# Substitutions in a nanobody directed at a bacterial glycosyltransferase 2-like domain-containing protein

Target sequence: MKDKISIITANYNGLKYLEPLFNSLKNQTYQNFEIIFVDNNSSDGSVQFVEKKYPEIKVVQNKTNLGFAGGNNSALPYCDGEYVALINNDMVADPRWLEEMHNALIREKAAVVGAKILFYKPFVFLRFETNIFNP

Starting nanobody, numbered sequentially along the chain: QVQLVESGGGLVQVGGSLRLSCVVSGSLTENSYMGWYRQAPGKRREMVADISRKGKANYAGSVKGRFTISRDNAKKTSYLQMNNVKPEDTGVYYCRLVDGKAYWGQGTQVTVSS

Modelled complex:
């Protein structure tokens, strides 16, 4: 069984970016993943859209805009994956994004690996995550 | 202080059914997820099922179609209905709550006998 990857994306009023993003994530060659969508108190219908169209995605709603770092950090307790990947909500991931990141992490035994992003510079890393399933 | 108390574990025959319950002390937010994890001897603890406050459930592939998770928000309780159990379902079942932070119960033994 391949390791599970938890993908986190934080959002504030980014409704227009979400469908391209999530479609690119569903098209990954690496399929053992979950998505945690963190909403920083949007008012553009982002949460309703995700809940309707992508019912499998975990939604964390923050009461205020916690910023980029705060938003991403608030998702960590909800992750079940062996690894965590961050992706900005305004990106489209290459189909081999997760597979290449996972392979690079294993090959280099690194805690953090940069990503190749189709539209923007990578600001995504996989870090070692304490296995949510404690021994 | 948040506490999770599991109940309903025990011995069950292959093909049988068992219902686990977990009661949470303390307040729950709209972001709460309640779930069940299990650990067989010599294996890693694995996710079995979880469920959002709004009732959106997720299942491990190995239990999908056989197990059902539900929650009662008024009673702060999650239930795991285990049907058509198999020997590989044997293990310690842990209740989990995630509500900004992750909390674990002490575990309840489920043993599937032939």
């Amino acid at each position: 069984m391949k390791d599970k990857i938890s993908i986190i994306t934080a959002n504030y009023n980014g409704l227009k970016y979400l469908e391209p993003l999530f479609n690119s994530l569903k098209n990954q060659t690496y399929q053992n993943f979950e998505i945690i969508f963190v909403d920083n108190n949007s008012s553009d219908g982002s949460v309703q859209f995700v809940e309707k169209k992508y019912p499998e995605i975990k939604v964390v709603q923050n009461k205020t805009n916690l910023g980029f770092a705060g938003g991403n950090n608030s998702a960590l307790p909800y992750c079940d994956g062996e690894y965590v990947a961050l992706i900005n909500n305004d990106m489209v991931a290459d189909p081999r994004w997760l597979e290449e990141m996972h392979n690079a992490l294993i090959r280099e035994k690194a805690a953090v690996v940069g990503a190749k992003i189709l539209f923007y510079k990578p600001f995504v890393f996989l870090r070692f995550e304490t296995n949510i399933f404690n021994p | 202080q948040v506490q999770l108390v599991e109940s309903g574990g025990g011995l069950v025959q292959v093909g049988g059914s068992l219902r686990l319950s977990c009661v949470v002390s303390g307040s729950l937010t709209e972001n709460s997820y309640m779930g069940w994890y299990r650990q067989a001897p010599g294996k890693r603890r694995e996710m079995v099922a979880d469920i959002s406050r709004k009732g959106k459930a997720n299942y491990a592939g190995s239990v999908k179609g056989r197990f059902t998770i539900s929650r009662d928000n008024a009673k702060k309780t999650s239930y795991l209905q285990m049907n058509n159990v198999k020997p590989e379902d044997t293990g310690v079942y842990y209740c989990r709550l995630v509500d900004g932070k992750a909390y674990w119960g002490q575990g309840t033994q489920v043993t599937v006998s032939s």

All structures and effects on binding described here are computational predictions, not measurements.

## Round 1: V98→Y and D99→I

If V98→Y and D99→I are introduced, the predicted verdict for binding is severe impairment. In the binder's CDR3, V98 rests against target P77 and Y78, while D99 only grazes Y78. The variant has no reliable pose, so neither substitution can be singled out. The starting design remains the current lead.

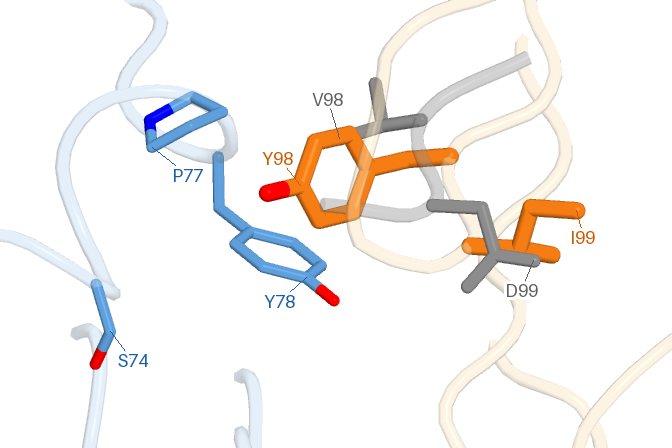
V98→Y and D99→I near target S74, P77 and Y78, with old side chains gray, new ones orange and target residues blue. The close-ups each come from a single predicted structure, whose polar contacts are dashed; some don't hold up in repeat predictions, and the text doesn't count them.

## Round 2: K101→R

K101→R yields a binder predicted to be roughly equivalent to the current lead. Both side chains are positively charged and only brush target P77, suggesting that this CDR3 position is peripheral. The lysine stays.

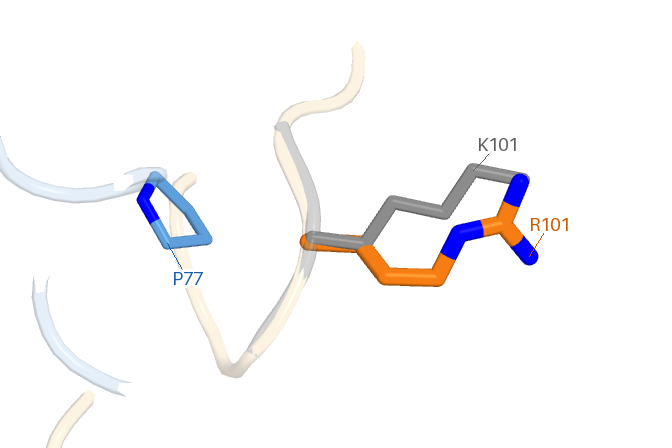
K101→R beside target P77.

## Round 3: D50→Y and V98→W

If D50→Y and V98→W were made, modelled binding would probably be improved. In CDR2, D50 forms a salt bridge with target K58 but lies near the like charge of target D80. Tyrosine removes that likely repulsion, packs against K58 and hydrogen-bonds to the backbone of target E56. At binder position 98, tryptophan trades valine's contact with target P77 for packing against K58 and D80, retains Y78 and hydrogen-bonds to D80.

Elsewhere, binder R44 gains a salt bridge with target D3 and binder N58 settles against E56, while binder R96 loses its hydrogen bond to the P77 backbone. Both substitutions enter the current lead.

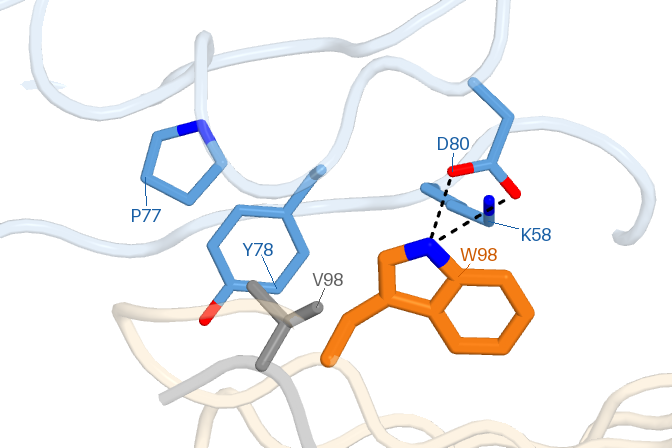
V98→W among target K58, P77, Y78 and D80.

## Round 4: W98→Y and G100→F

Carrying W98→Y and G100→F, the binder forms a predicted interaction far weaker than that of the current lead. The pair replaces the tryptophan lying across target K58, Y78 and D80 and a CDR3 glycine whose backbone hydrogen-bonds to Y78. No credible pose emerges, and both are discarded. Tyrosine at 98 has now accompanied two setbacks, though never alone.

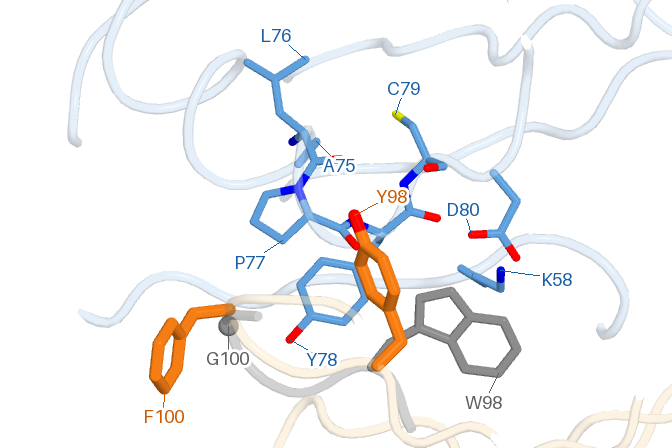
W98→Y and G100→F, overlaid on the earlier pose near target K58, P77, Y78 and D80.

## Round 5: K56→H

The K56→H variant is expected to gain affinity for the target. This CDR2 lysine scarcely reaches target E51, whereas histidine packs against it. A compact ring may sit better here than a long, flexible chain, despite the lysine's complementary charge. H56 is carried forward.

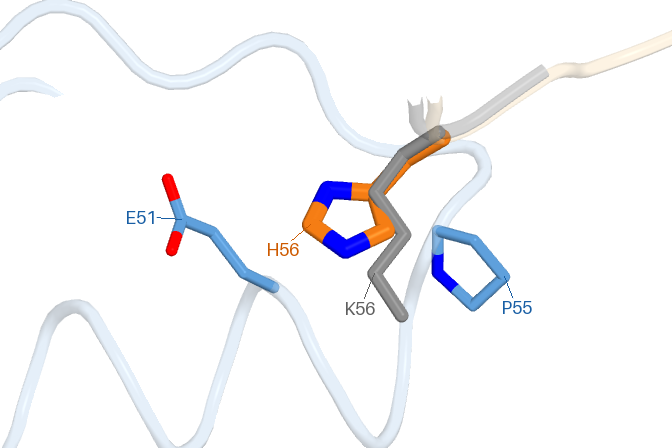
K56→H near target E51 and P55.

## Round 6: N31→D and G100→K

With N31→D and G100→K, the computed verdict is a large impairment. N31, in CDR1, packs against target V60 and Q61 and hydrogen-bonds to the Q61 backbone, while its own backbone, like that of binder G100, bonds to target Y78. Aspartate lacks asparagine's side-chain hydrogen-bond donor, which may matter, but the paired change and uncertain pose leave the cause open. Neither is kept.

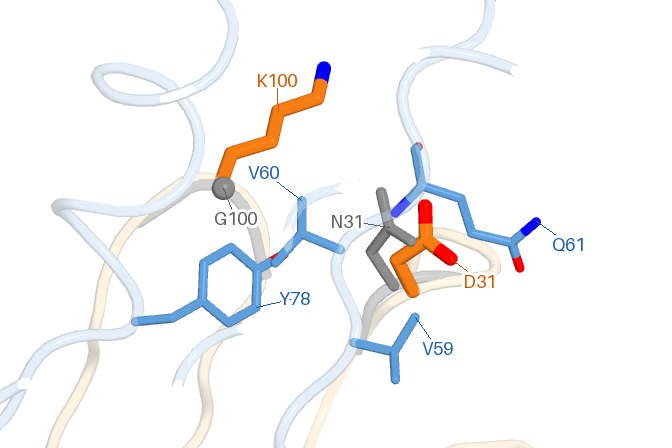
N31→D and G100→K, overlaid on the earlier pose near target V60, Q61 and Y78.

## Round 7: Y33→R

Y33→R yields a much looser binder in the prediction and is rejected. This CDR1 tyrosine packs against target K58 and Y78 and hydrogen-bonds to the V59 backbone. Arginine gives no dependable pose, plausibly because it removes the ring and brings positive charge close to K58.

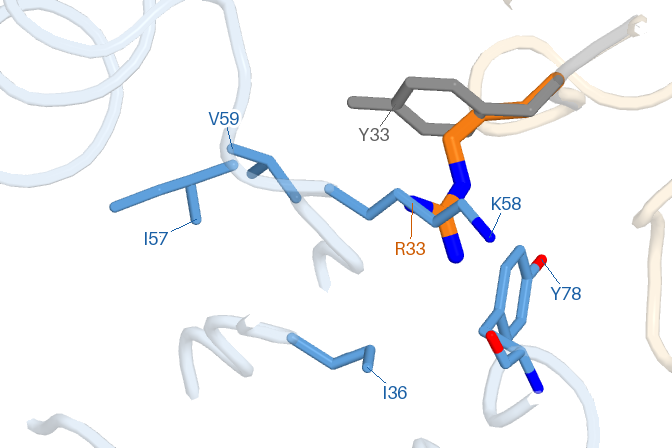
Y33→R, overlaid on the earlier pose near target K58, V59 and Y78.

## Round 8: H56→E and A102→L

If H56→E and A102→L were made, predicted binding would probably be badly compromised. Glutamate would put a like charge where histidine meets target E51, and leucine enlarges a CDR3 residue that only skims target P77. Repulsion or crowding could be responsible, but the model cannot place the variant convincingly. The current lead stands.

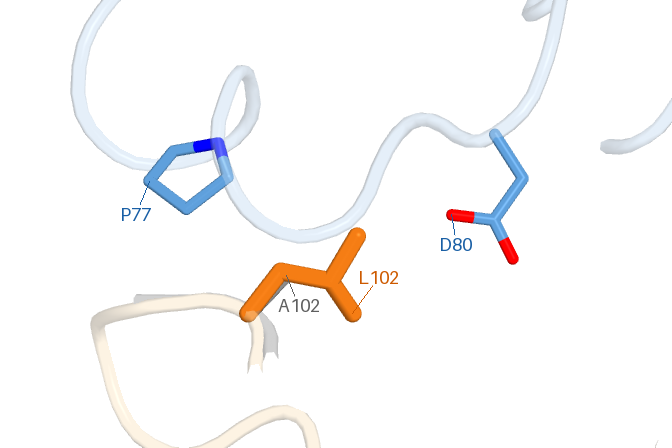
A102→L, overlaid on the earlier pose near target P77 and D80.

## Round 9: N31→E

Carrying N31→E, the binder is computed to interact far more weakly than the current lead. No trustworthy pose is found, and here position 31 alone is responsible. Glutamate is longer and charged and, like aspartate, cannot donate a side-chain hydrogen bond to the backbone of target Q61. Asparagine is retained.

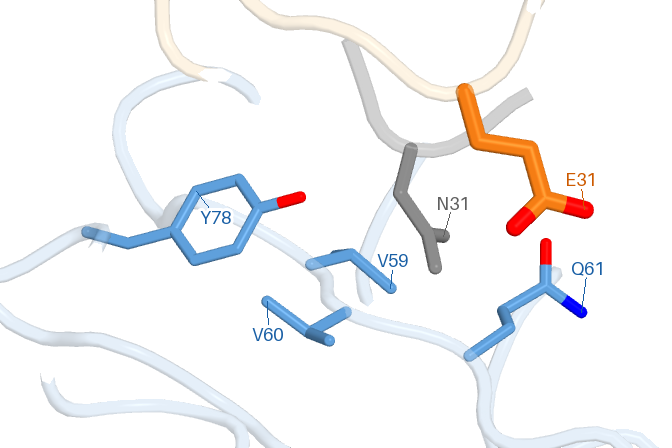
N31→E, overlaid on the earlier pose near target V60, Q61 and Y78.

## Round 10: Y33→P and R96→E

The variant with Y33→P and R96→E is predicted to lose much of its affinity. Proline removes the ring that meets target K58 and Y78, while glutamate turns a CDR3 salt bridge with target D80 into a potential repulsion. Either could account for the absence of a settled pose, and both are dropped.

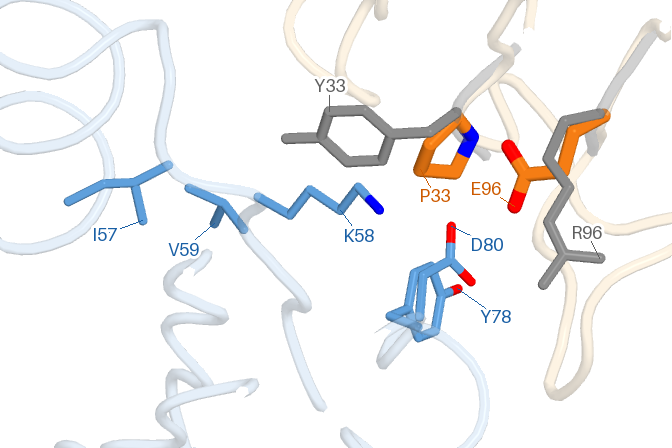
Y33→P and R96→E, overlaid on the earlier pose near target K58, Y78 and D80.

## Round 11: G100→Q and K101→E

If G100→Q and K101→E are introduced, the predicted verdict is improvement. Binder position 100 loses its backbone hydrogen bond to target Y78, and the glutamine only grazes P77 and Y78. E101, like the lysine before it, merely brushes P77. These contacts do not explain the gain, and neither substitution can take sole credit. Both join the current lead.

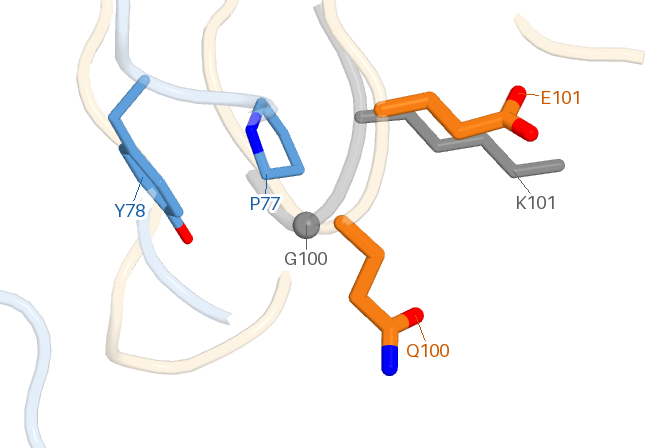
G100→Q and K101→E beside target P77 and Y78.

## Round 12: N31→L

N31→L yields a far looser binder by computation and is set aside. Leucine is close to asparagine in size but has no polar group for the backbone of target Q61, and it produces no reliable pose. Since the acidic replacements also fare poorly, the site appears to need the amide itself.

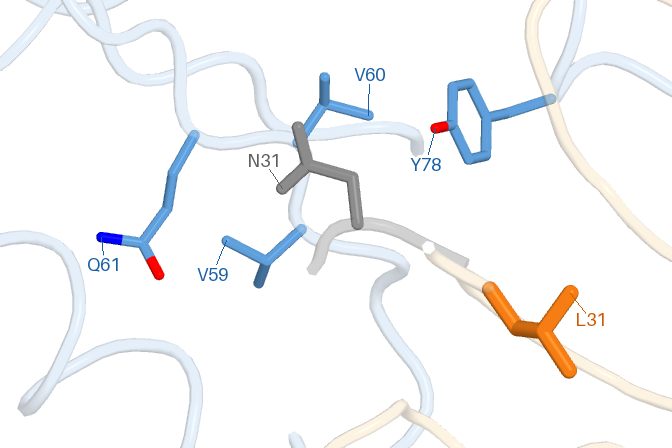
N31→L, overlaid on the earlier pose near target V60, Q61 and Y78.

## Round 13: Y50→D

If the reversion Y50→D were made, modelled binding would probably be severely compromised. Aspartate restores the salt bridge with target K58, and binder Q100 gains a backbone hydrogen bond to target Y78. Yet tyrosine's packing against K58 and its bond to the E56 backbone disappear. This isolates Y50 as a major contributor, apparently worth more than the charge pair, and it stays.

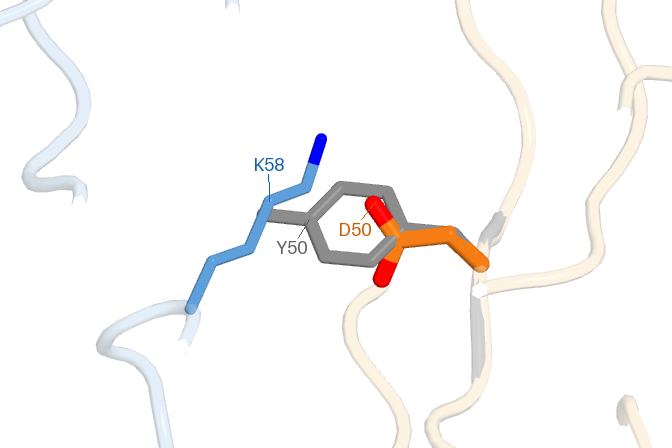
Y50→D beside target K58, with the earlier binder overlaid on the new pose.

## Round 14: Y33→L and A57→D

Carrying Y33→L and A57→D, the binder is expected to interact much more weakly than the current lead. Leucine is hydrophobic but lacks a hydroxyl to reach the backbone of target V59. Aspartate adds charge at a CDR2 position that hardly meets target P55. The pose is unresolved and the effects inseparable, so neither is adopted.

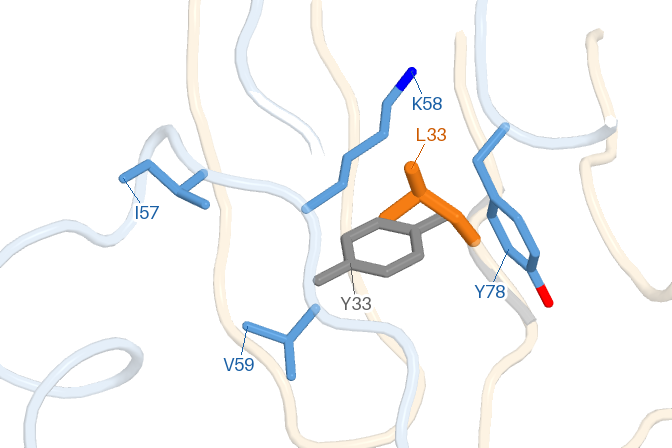
Y33→L, overlaid on the earlier pose near target K58, V59 and Y78.

## Round 15: Y33→K and D99→N

The variant with Y33→K and D99→N is predicted to lose affinity heavily and is not retained. No convincing pose is obtained. Binder D99 only skirts target P77 and Y78, so suspicion falls on the lysine, which, like arginine, would replace a ring with positive charge beside target K58. The pairing leaves this unproven.

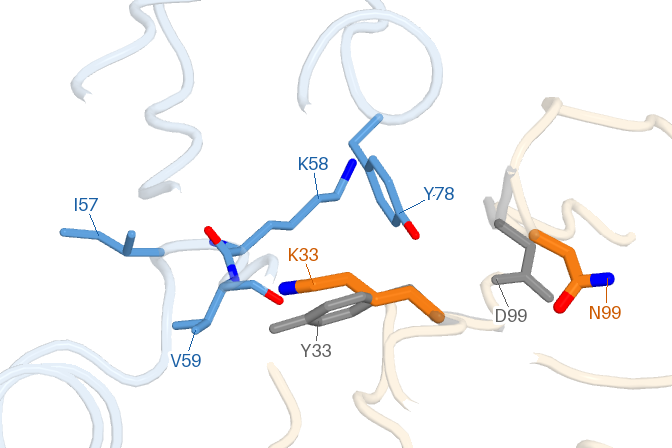
Y33→K and D99→N, overlaid on the earlier pose near target K58, V59 and Y78.

## Round 16: Y33→W and Y50→R

With Y33→W and Y50→R, the computed verdict is again a large impairment. Tryptophan still packs against target K58 and Y78 but loses the hydrogen bond to the V59 backbone. Arginine preserves the bond to the target E56 backbone and the packing against K58, and binder R44 gains contact with target M1. The missing bond, or arginine's charge beside K58, may explain the decline. Both tyrosines stay.

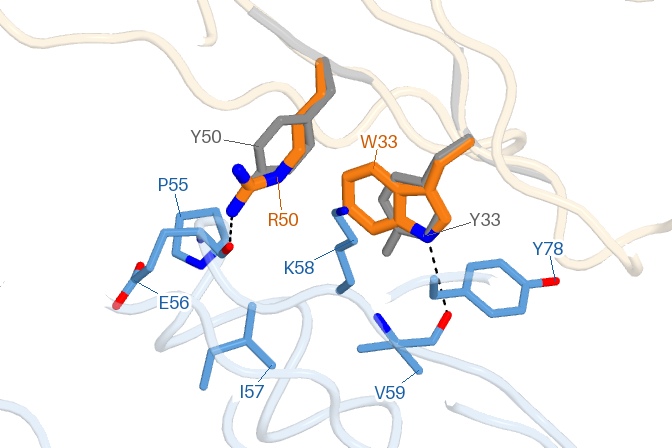
Y33→W and Y50→R near target E56, K58, V59 and Y78.

## Round 17: W98→V

The reversion W98→V yields a looser binder in the prediction. Valine returns to target P77 and Y78, giving up the packing against K58 and D80 and the hydrogen bond to D80. Binder Y37 now packs against D80 and the Q100 backbone bonds to Y78, apparently without compensating. W98 therefore contributes in its own right and is kept, although its reversion costs less than that of Y50.

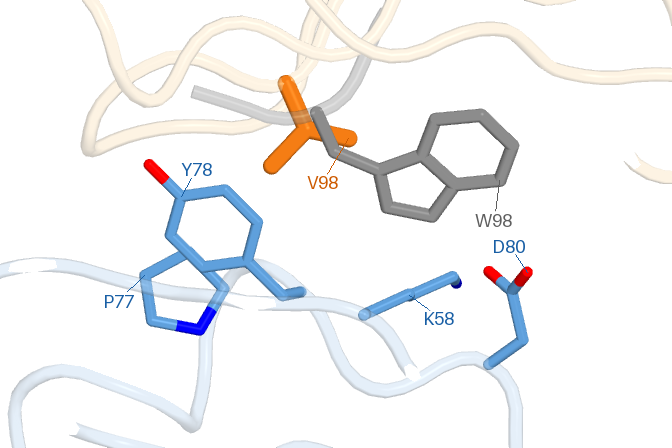
W98→V among target K58, P77, Y78 and D80.

## The resulting design

The best design is the lead established in round 11, carrying D50→Y, K56→H, V98→W, G100→Q and K101→E. Its interface is modelled with confidence, and its predicted binding is far better than that of the starting nanobody.

Final sequence: QVQLVESGGGLVQVGGSLRLSCVVSGSLTENSYMGWYRQAPGKRREMVAYISRKGHANYAGSVKGRFTISRDNAKKTSYLQMNNVKPEDTGVYYCRLWDQEAYWGQGTQVTVSS

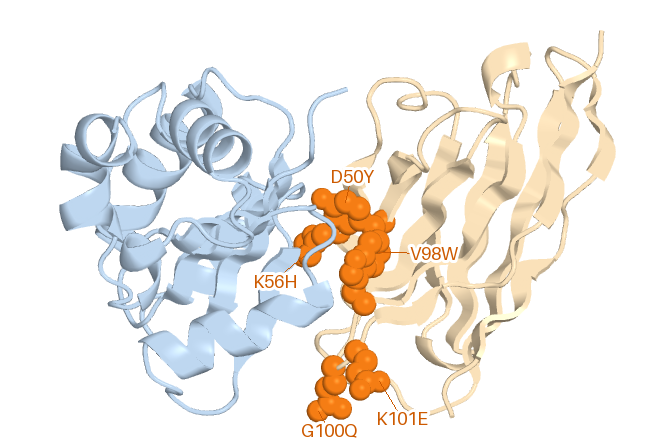
The final complex, with the target pale blue, the binder pale orange and side chains that differ from the start as orange spheres.

## What the target asks of a binder

The predictions favor aromatic side chains that both pack around target K58 and make a hydrogen bond. Binder Y33 reaches the target V59 backbone, Y50 the E56 backbone and W98 the acidic D80, with Y33 and W98 also covering target Y78. Binder position 31 calls for asparagine, whose small amide suits the backbone of target Q61.

Around this core, target E51 is met by the ring of binder H56 and a salt bridge from binder K54. Binder R96 and framework Y37 engage target D80, and framework R44 pairs with target D3, though none of these three, nor K54, is tested alone. Binder Q100 and E101 are favored together, for reasons the contacts leave unclear.

The predictions argue against replacing N31 or Y33, placing aspartate at 50 or shrinking W98 to valine. On the weaker evidence of paired substitutions, they also discourage arginine at 50 and acidic residues at 56 and 96, which face the target's own carboxylates.